Mutating a helical minibinder against Endonuclease V

Target, Endonuclease V from Methanomicrobiales: MRDRCGCGRGETMPEIRFIGGMDAFYTPGEIGVGVVAVFTFPELEVVEHAVACRHVLFPYVPGLFAFRELPLCLAACEKLSTQPDLLLVNGHGYAHPERFGIACHAGALLAIPTIGVASRPLSGKSAYPDYHRGSSTPLVDGGEQVGMVVRTREGSRPVYVSAGYCTTLPFAVKITLATAREQRLPRPIHSADVLARKLGRDLVSQA

Starting binder, 79 residues: MSRRFREEFLERLLRFFAGTLPILSRQHDELKKALKRNRGNPRRARRLERRIEGVEKAYQFTKREFEETYERLREVRRQ

Predicted structure:
Amino acid sequence: MRDRCGCGRGETMPEIRFIGGMDAFYTPGEIGVGVVAVFTFPELEVVEHAVACRHVLFPYVPGLFAFRELPLCLAACEKLSTQPDLLLVNGHGYAHPERFGIACHAGALLAIPTIGVASRPLSGKSAYPDYHRGSSTPLVDGGEQVGMVVRTREGSRPVYVSAGYCTTLPFAVKITLATAREQRLPRPIHSADVLARKLGRDLVSQA
Amino acid sequence: MSRRFREEFLERLLRFFAGTLPILSRQHDELKKALKRNRGNPRRARRLERRIEGVEKAYQFTKREFEETYERLREVRRQ
């Protein structure tokens, strides 16, 4: 029997050798700093960071929330030498009013499997998970499970996990727990966040 | 990233921007209609005028991004 072509949609997942994390930071002066951080998997050793800075002059438009952040993060990804096999995006995937959040947009545009791991809820309600690492509760919106609320670190707020492009929710939860080590966010996202904030502060100081 | 990957990425990005412009046009039309209905309410009219300006800026930005992406794609294809 011939194996199916692997895009990672829950049948046969390709081997993940490089995993990326995406995040952005915005200065008071409407300058955005987008960062993508690439790590080996499962070792989680840093390979590369790529950075893009742009003026963010686009006002929020209902239904187009991703439009402000997406070009910035895509510009950072274009600078990568090492293409990740999976991207973890600080934002939502399926857990979104349109069921197609920034993680889905980024994945579809880059043609790279993605997972959404967000710090705050956007759509849906949940019971709060137990404080033990690995505890989780369904995130439900309109009677539909759209994600999972996952405790990655005892004593820290949980994270909001949803499927992105070409991924399933169980896979997204597994990867989130496997990559969240010392911090509540996955190491690749945490690394991108730290660098984006540092560079954003540096821009303000020089101004 | 390979040339093929970049070409395919830029094609997808063009479609994304192209799909966004009609959405902004519809929102603009709806806000214009709402403004006409609210000419007698200064607070609502000012709020609607600011939203219309925001959508217009979003449209101009999206159009510029589409044009820039198109030129980038042409450059990649010349190679």

The site was a largely hydrophobic surface formed by the target's V56–L64 loop and helical residues including F67, L70, P71, L74, L109 and L110. The binder's first helix laid F5, F9, L13, F16, T20 and L24 along it, and its second helix set A58 and F61 against target F58. Salt bridges joined binder E65 to target R54, and binder R6 and R72 to target E78.

All structures, and every gain, loss or preservation of binding, were computed rather than measured. Each design was made by mutating the best binder so far, the parent sequence, and was compared with it.

1. S2K changed a loop residue at the binder's N terminus that had no stable contact with the target. The mutation was computed to be unfavorable and was dropped. Lysine made no lasting contact either, and although binder F16 gained target H105 and binder K57 gained target F58, the contacts did not explain the result.

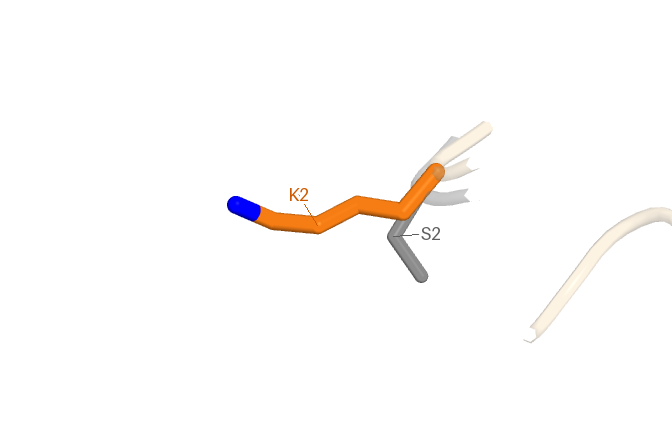
The S2K site, with no target residue near enough to draw; close-ups show the old side chain in gray, the new in orange and target residues in blue. Here and below, any dashes link polar atoms that lie close in one sampled model; the description keeps to bonds found in a majority of the models.

2. Q27M replaced a first-helix glutamine that grazed target V61 and P62. Predicted affinity decreased, and glutamine stayed. Methionine packed against target V61 and L64, and new contacts appeared elsewhere, so a larger set of hydrophobic contacts was evidently no guarantee of improvement.

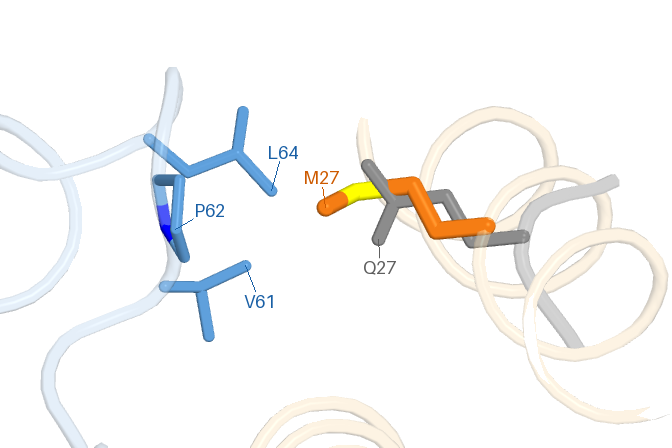
Q27M beside target V61, P62 and L64.

3. T20L+R50Q+F61W altered both helices. T20 had rested on target F67 and F61 on target F58, while R50 had no persistent partner. The design outperformed in silico and became the parent sequence. L20 kept the F67 contact, Q50 remained unengaged, and W61 spanned target L57, F58 and P71. The larger indole plausibly covered more of this nonpolar patch, though the comparison could not apportion credit.

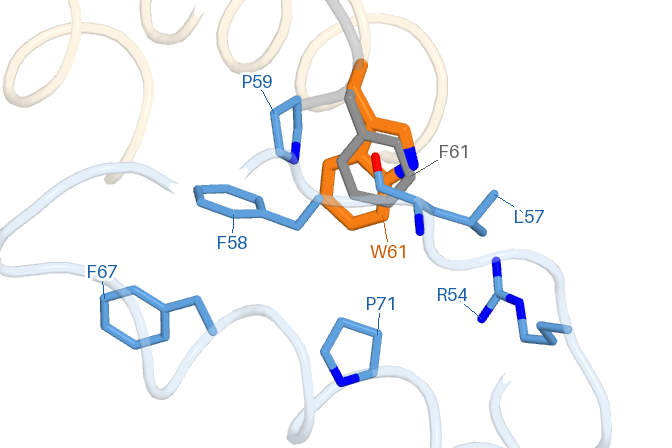
F61W among target R54, L57, F58, P59, F67 and P71.

4. Q27R+E65Q+R72K changed a glutamine that brushed target V61, P62 and L64, along with the residues that formed salt bridges to target R54 and E78, respectively. The calculation strongly disfavored the design, which was discarded. The binder could not be placed reliably, so no new contacts could be read. Neutralizing the partner of R54 or putting a charge beside the hydrophobic loop might have been responsible.

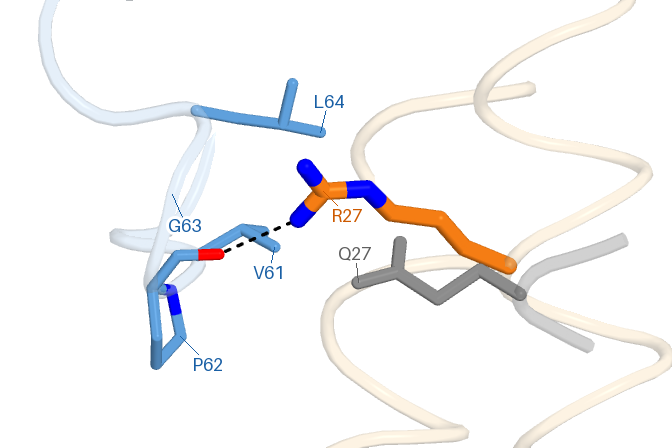
Q27R near target V61, P62, G63 and L64.

5. F5I replaced a first-helix ring that lay against target Q83, L110 and I112. Predicted affinity was essentially unchanged, and the parent sequence stood. Isoleucine made no stable contact, while binder R6 formed a salt bridge with target E78. Either the ring contributed little at this end of the site, or the bridge compensated.

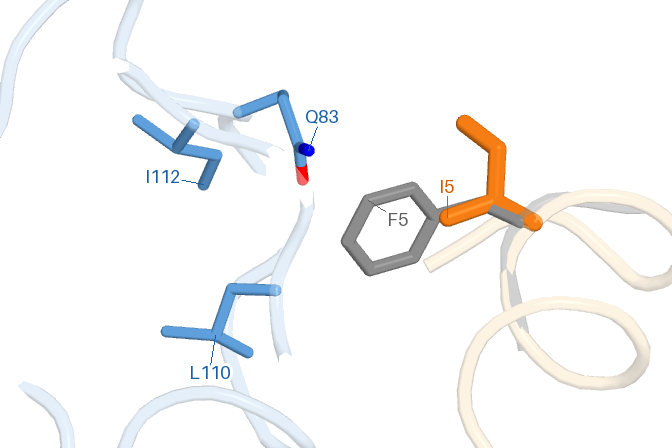
F5I with target Q83, L110 and I112.

6. V55P mutated a second-helix valine that only skimmed target V61. Predicted affinity increased, and the proline was carried forward. It touched V61 just as lightly, but binder L24 now packed against target F58. Proline restricts the backbone and often bends a helix, so the benefit may have come from the binder's shape.

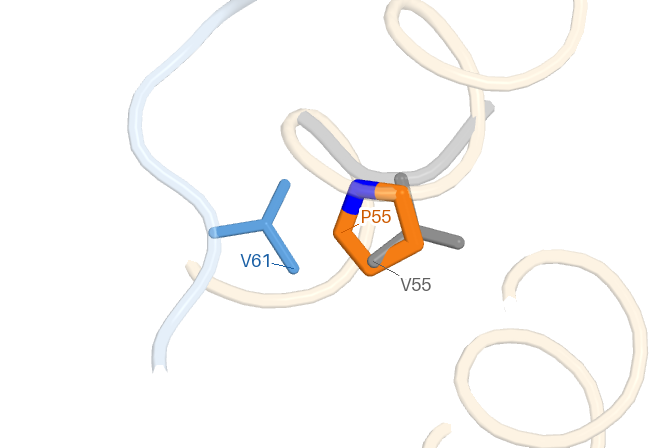
V55P next to target V61.

7. K57E+A58G changed second-helix neighbors facing the target loop, where K57 lay on P59 and A58 on F58 and P59. The pair was computed to be favorable and entered the parent sequence. E57 still packed on P59, while G58 made only glancing contact. Binder W61 gained a hydrogen bond to the backbone of target V56, and binder L24 reached target V61. Removing the methyl group may have let the loop settle closer, but the charge reversal could also have contributed.

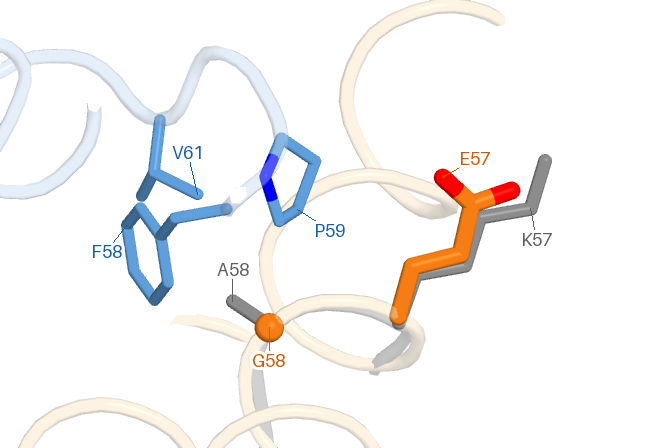
K57E+A58G against target F58, P59 and V61.

8. F16E put an acid in place of a first-helix ring that packed against target F67, L70 and L109. The calculation was indifferent, and F16 was retained. Glutamate kept contact with F67 and L109 and hydrogen-bonded to target H105, while binder R12 bonded to the backbone of target L110. These polar gains apparently offset the loss of the L70 contact, of binder L13's packing on L109 and of the W61 hydrogen bond.

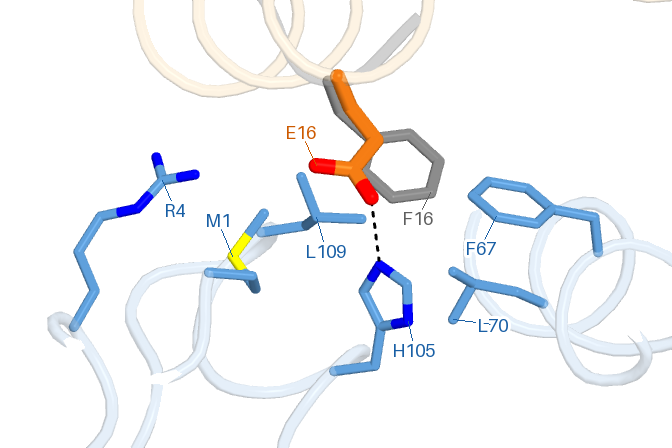
F16E among target M1, R4, F67, L70, H105 and L109.

9. R3P+L21M changed first-helix residues that had no lasting contact with the target. The design performed about like the parent sequence in silico and was not adopted. Neither new side chain engaged the target. Binder M1 lost its backbone hydrogen bond to target L80 and its packing on L80 and Q83, suggesting that this terminal attachment mattered little.

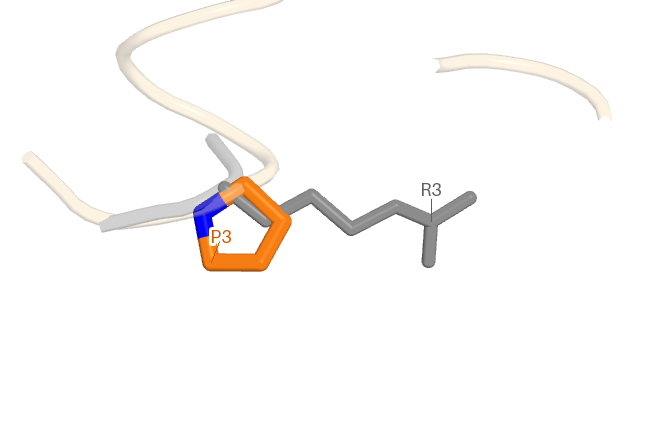
The R3P site, with no target residue close enough to be drawn.

10. F17Y+W61F+R72K involved an unengaged first-helix phenylalanine, the tryptophan lying on target V56, L57, F58 and P71, and the arginine paired with target E78. Predicted affinity fell, and the mutations were rejected. Y17 grazed P71 and K72 preserved the salt bridge, but F61 lost both the packing and the hydrogen bond at V56. That loss was a plausible cause, although binder M1 and F5 also shed contacts.

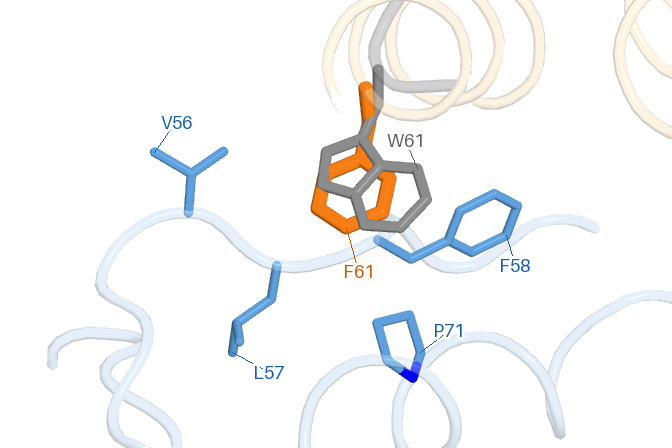
W61F beside target V56, L57, F58 and P71.

11. G54V+G58K added side chains where binder G54 skimmed target P59, Y60 and V61, and binder G58 skimmed target F58 and P59. The design underperformed by a wide margin in silico, and both glycines stayed. V54 grazed only V61, while K58 lay against target V61 and L64. Binder F16, L20 and L24 lost their contacts with target F67, L64 and F58, respectively, as though the added bulk had pushed the binder out of register.

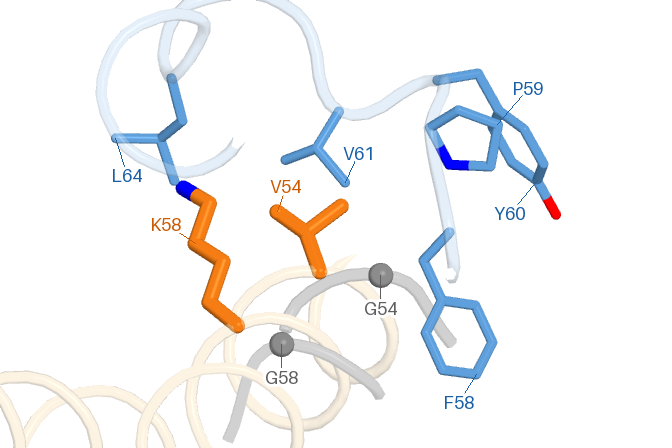
G54V+G58K facing target F58, P59, Y60, V61 and L64.

12. F5I+G54N+W61F replaced the ring on target Q83, L110 and I112, the glycine by target P59–V61, and the tryptophan bonded to target V56. The combination was computed to be highly unfavorable and was set aside. N54 packed on P59 and Y60 and hydrogen-bonded to the Y60 backbone, but I5 disengaged, F61 kept only target L57 and F58, and binder M1 let go. Since F5I had been neutral in an earlier parent sequence, suspicion fell mainly on positions 54 and 61.

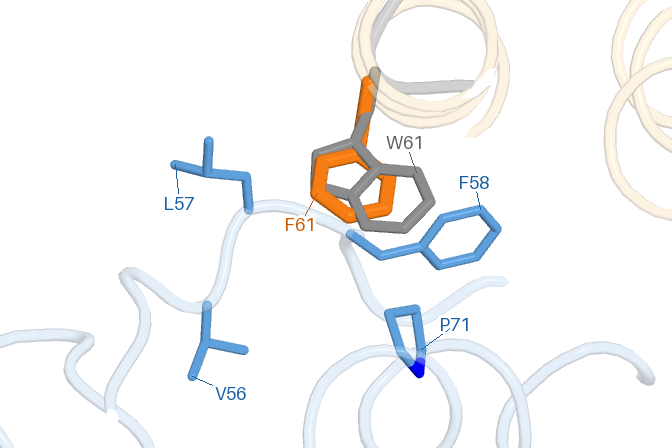
W61F with target V56, L57, F58 and P71.

13. F17Y+P55V changed the unengaged phenylalanine and reverted the proline that brushed target V61. The calculation disfavored the pair, and neither was kept. Y17 lightly touched target P71, and V55 brushed V61 as before. The contacts offered little explanation, but the result agreed with the preference for proline in design 6.

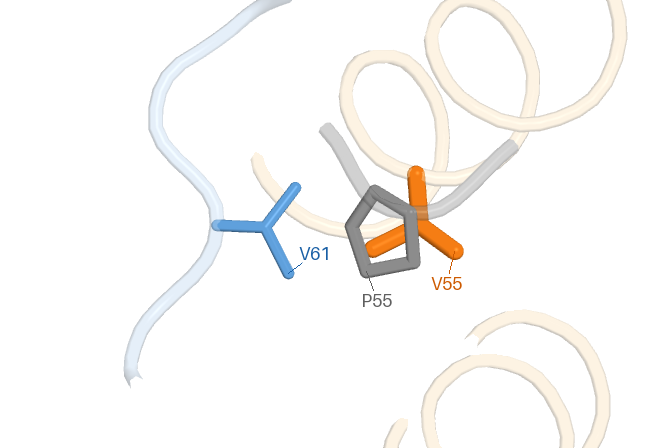
P55V alongside target V61.

14. F16E+P55V replaced the ring on target F67, L70 and L109 together with the proline near target V61. Predicted affinity dropped sharply, leaving the parent sequence in place. E16 lay against target M1 and F67 with no bond to H105, and V55 lost steady contact. Binder L24 left target F58 and V61, and the W61 hydrogen bond disappeared. Glutamate had been tolerated alone, so its acceptance may have depended on a fit that P55 maintained.

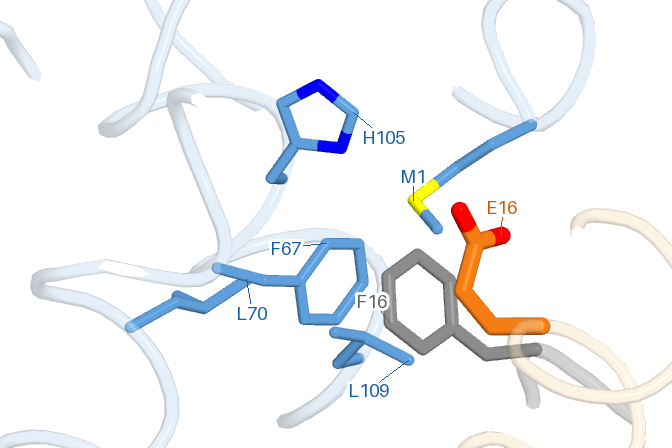
F16E amid target M1, F67, L70, H105 and L109.

15. W61F alone replaced the tryptophan that packed on target V56, L57, F58 and P71 and hydrogen-bonded to the V56 backbone. It underperformed in silico, and tryptophan was retained. Phenylalanine reached only L57 and F58. This isolated a preference for tryptophan, probably owed to its broader ring and its NH donor, and supported a role for position 61 in designs 3, 10 and 12.

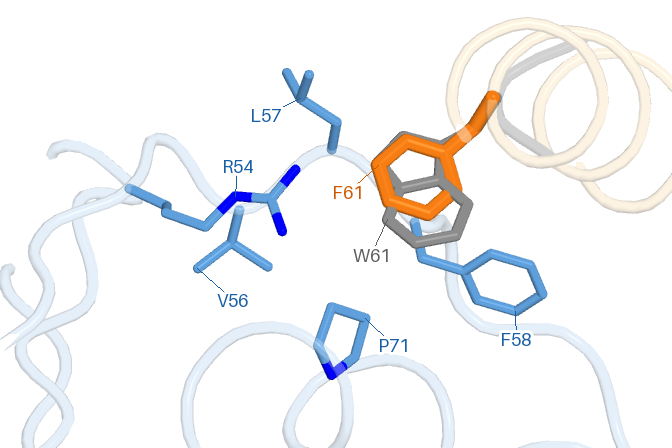
W61F near target R54, V56, L57, F58 and P71.

16. F16E+F17Y mutated adjacent rings, the first packed on target F67, L70 and L109 and the second without a stable partner. Predicted affinity held roughly level, and the parent sequence was unchanged. E16 again hydrogen-bonded to target H105, and Y17 packed on F67. The exchanges elsewhere repeated design 8, suggesting the same trade of packing for polar contact.

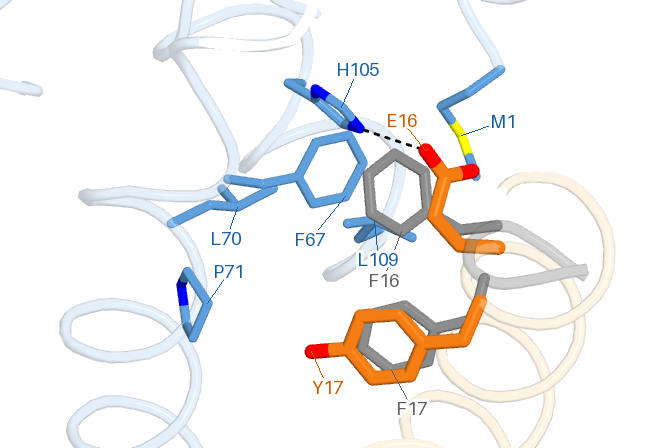
F16E+F17Y with target M1, F67, L70, P71, H105 and L109.

17. F5Y+F9S+E57M changed F5, on target Q83, L110 and I112; F9, on target L74, E78, L109 and L110; and E57, on target P59. The design was heavily disfavored by the calculation and went no further. Y5 packed on L110 and bonded to its backbone, S9 retained only L74, and M57 merely grazed P59. Binder F16 also lost target L109. Serine probably left a hydrophobic hollow unfilled, although F9S was not tested alone.

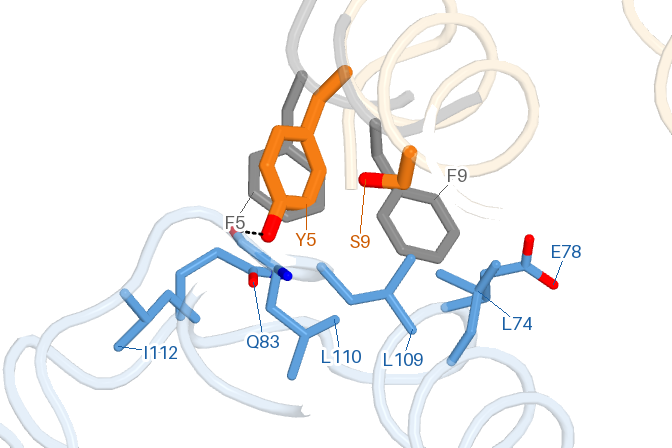
F5Y+F9S against target L74, E78, Q83, L109, L110 and I112.

18. F17Y added a hydroxyl to a ring with no persistent target contact. It was computed to be about neutral and was not adopted. Tyrosine stayed unengaged too, which suggested that the predicted losses in designs 10 and 13 came from the accompanying mutations.

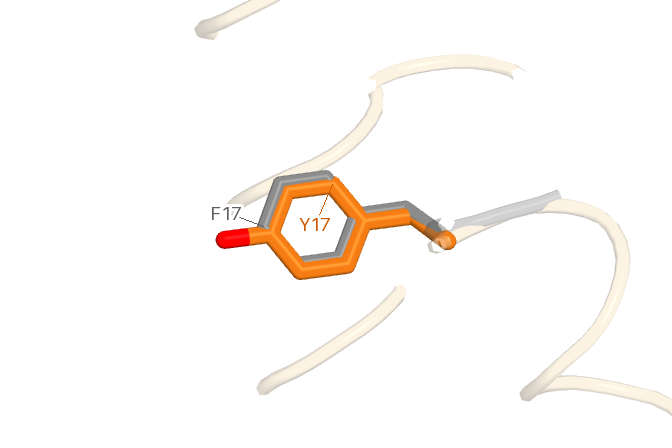
The F17Y site, with no target residue within drawing range.

The best sequence was design 7, carrying T20L+R50Q+V55P+K57E+A58G+F61W. It far outperformed the starting binder in silico, and its interface was modelled with confidence.

Final binder: MSRRFREEFLERLLRFFAGLLPILSRQHDELKKALKRNRGNPRRARRLEQRIEGPEEGYQWTKREFEETYERLREVRRQ

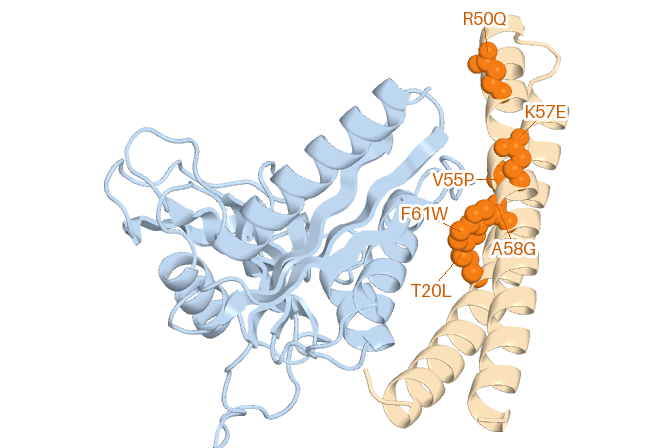
The final complex, with the target in pale blue, the binder in pale orange and side chains that differ from the start as orange spheres.

The predictions favored a nonpolar first-helix face, with binder F9 over target L74, L109 and L110, L13 and F16 on L109, and L20 and L24 extending across target F67 and the loop. On the second helix they favored tryptophan at 61, covering target L57, F58 and P71 while bonding to the V56 backbone, and proline at 55, which seemed to act through shape. The best design also kept glycines at 54 and 58, E57 on target P59, and binder E65 and R72 paired with target R54 and E78, though these were varied only in combinations.

The calculations tolerated isoleucine at binder position 5, tyrosine at 17, and glutamate at 16 when P55 was present and it could reach target H105. They argued against lysine at 2, methionine at 27, valine at 55 and phenylalanine at 61. The steepest predicted losses came from combinations that enlarged position 54, shrank F9, neutralized E65, or removed F16 and P55 together.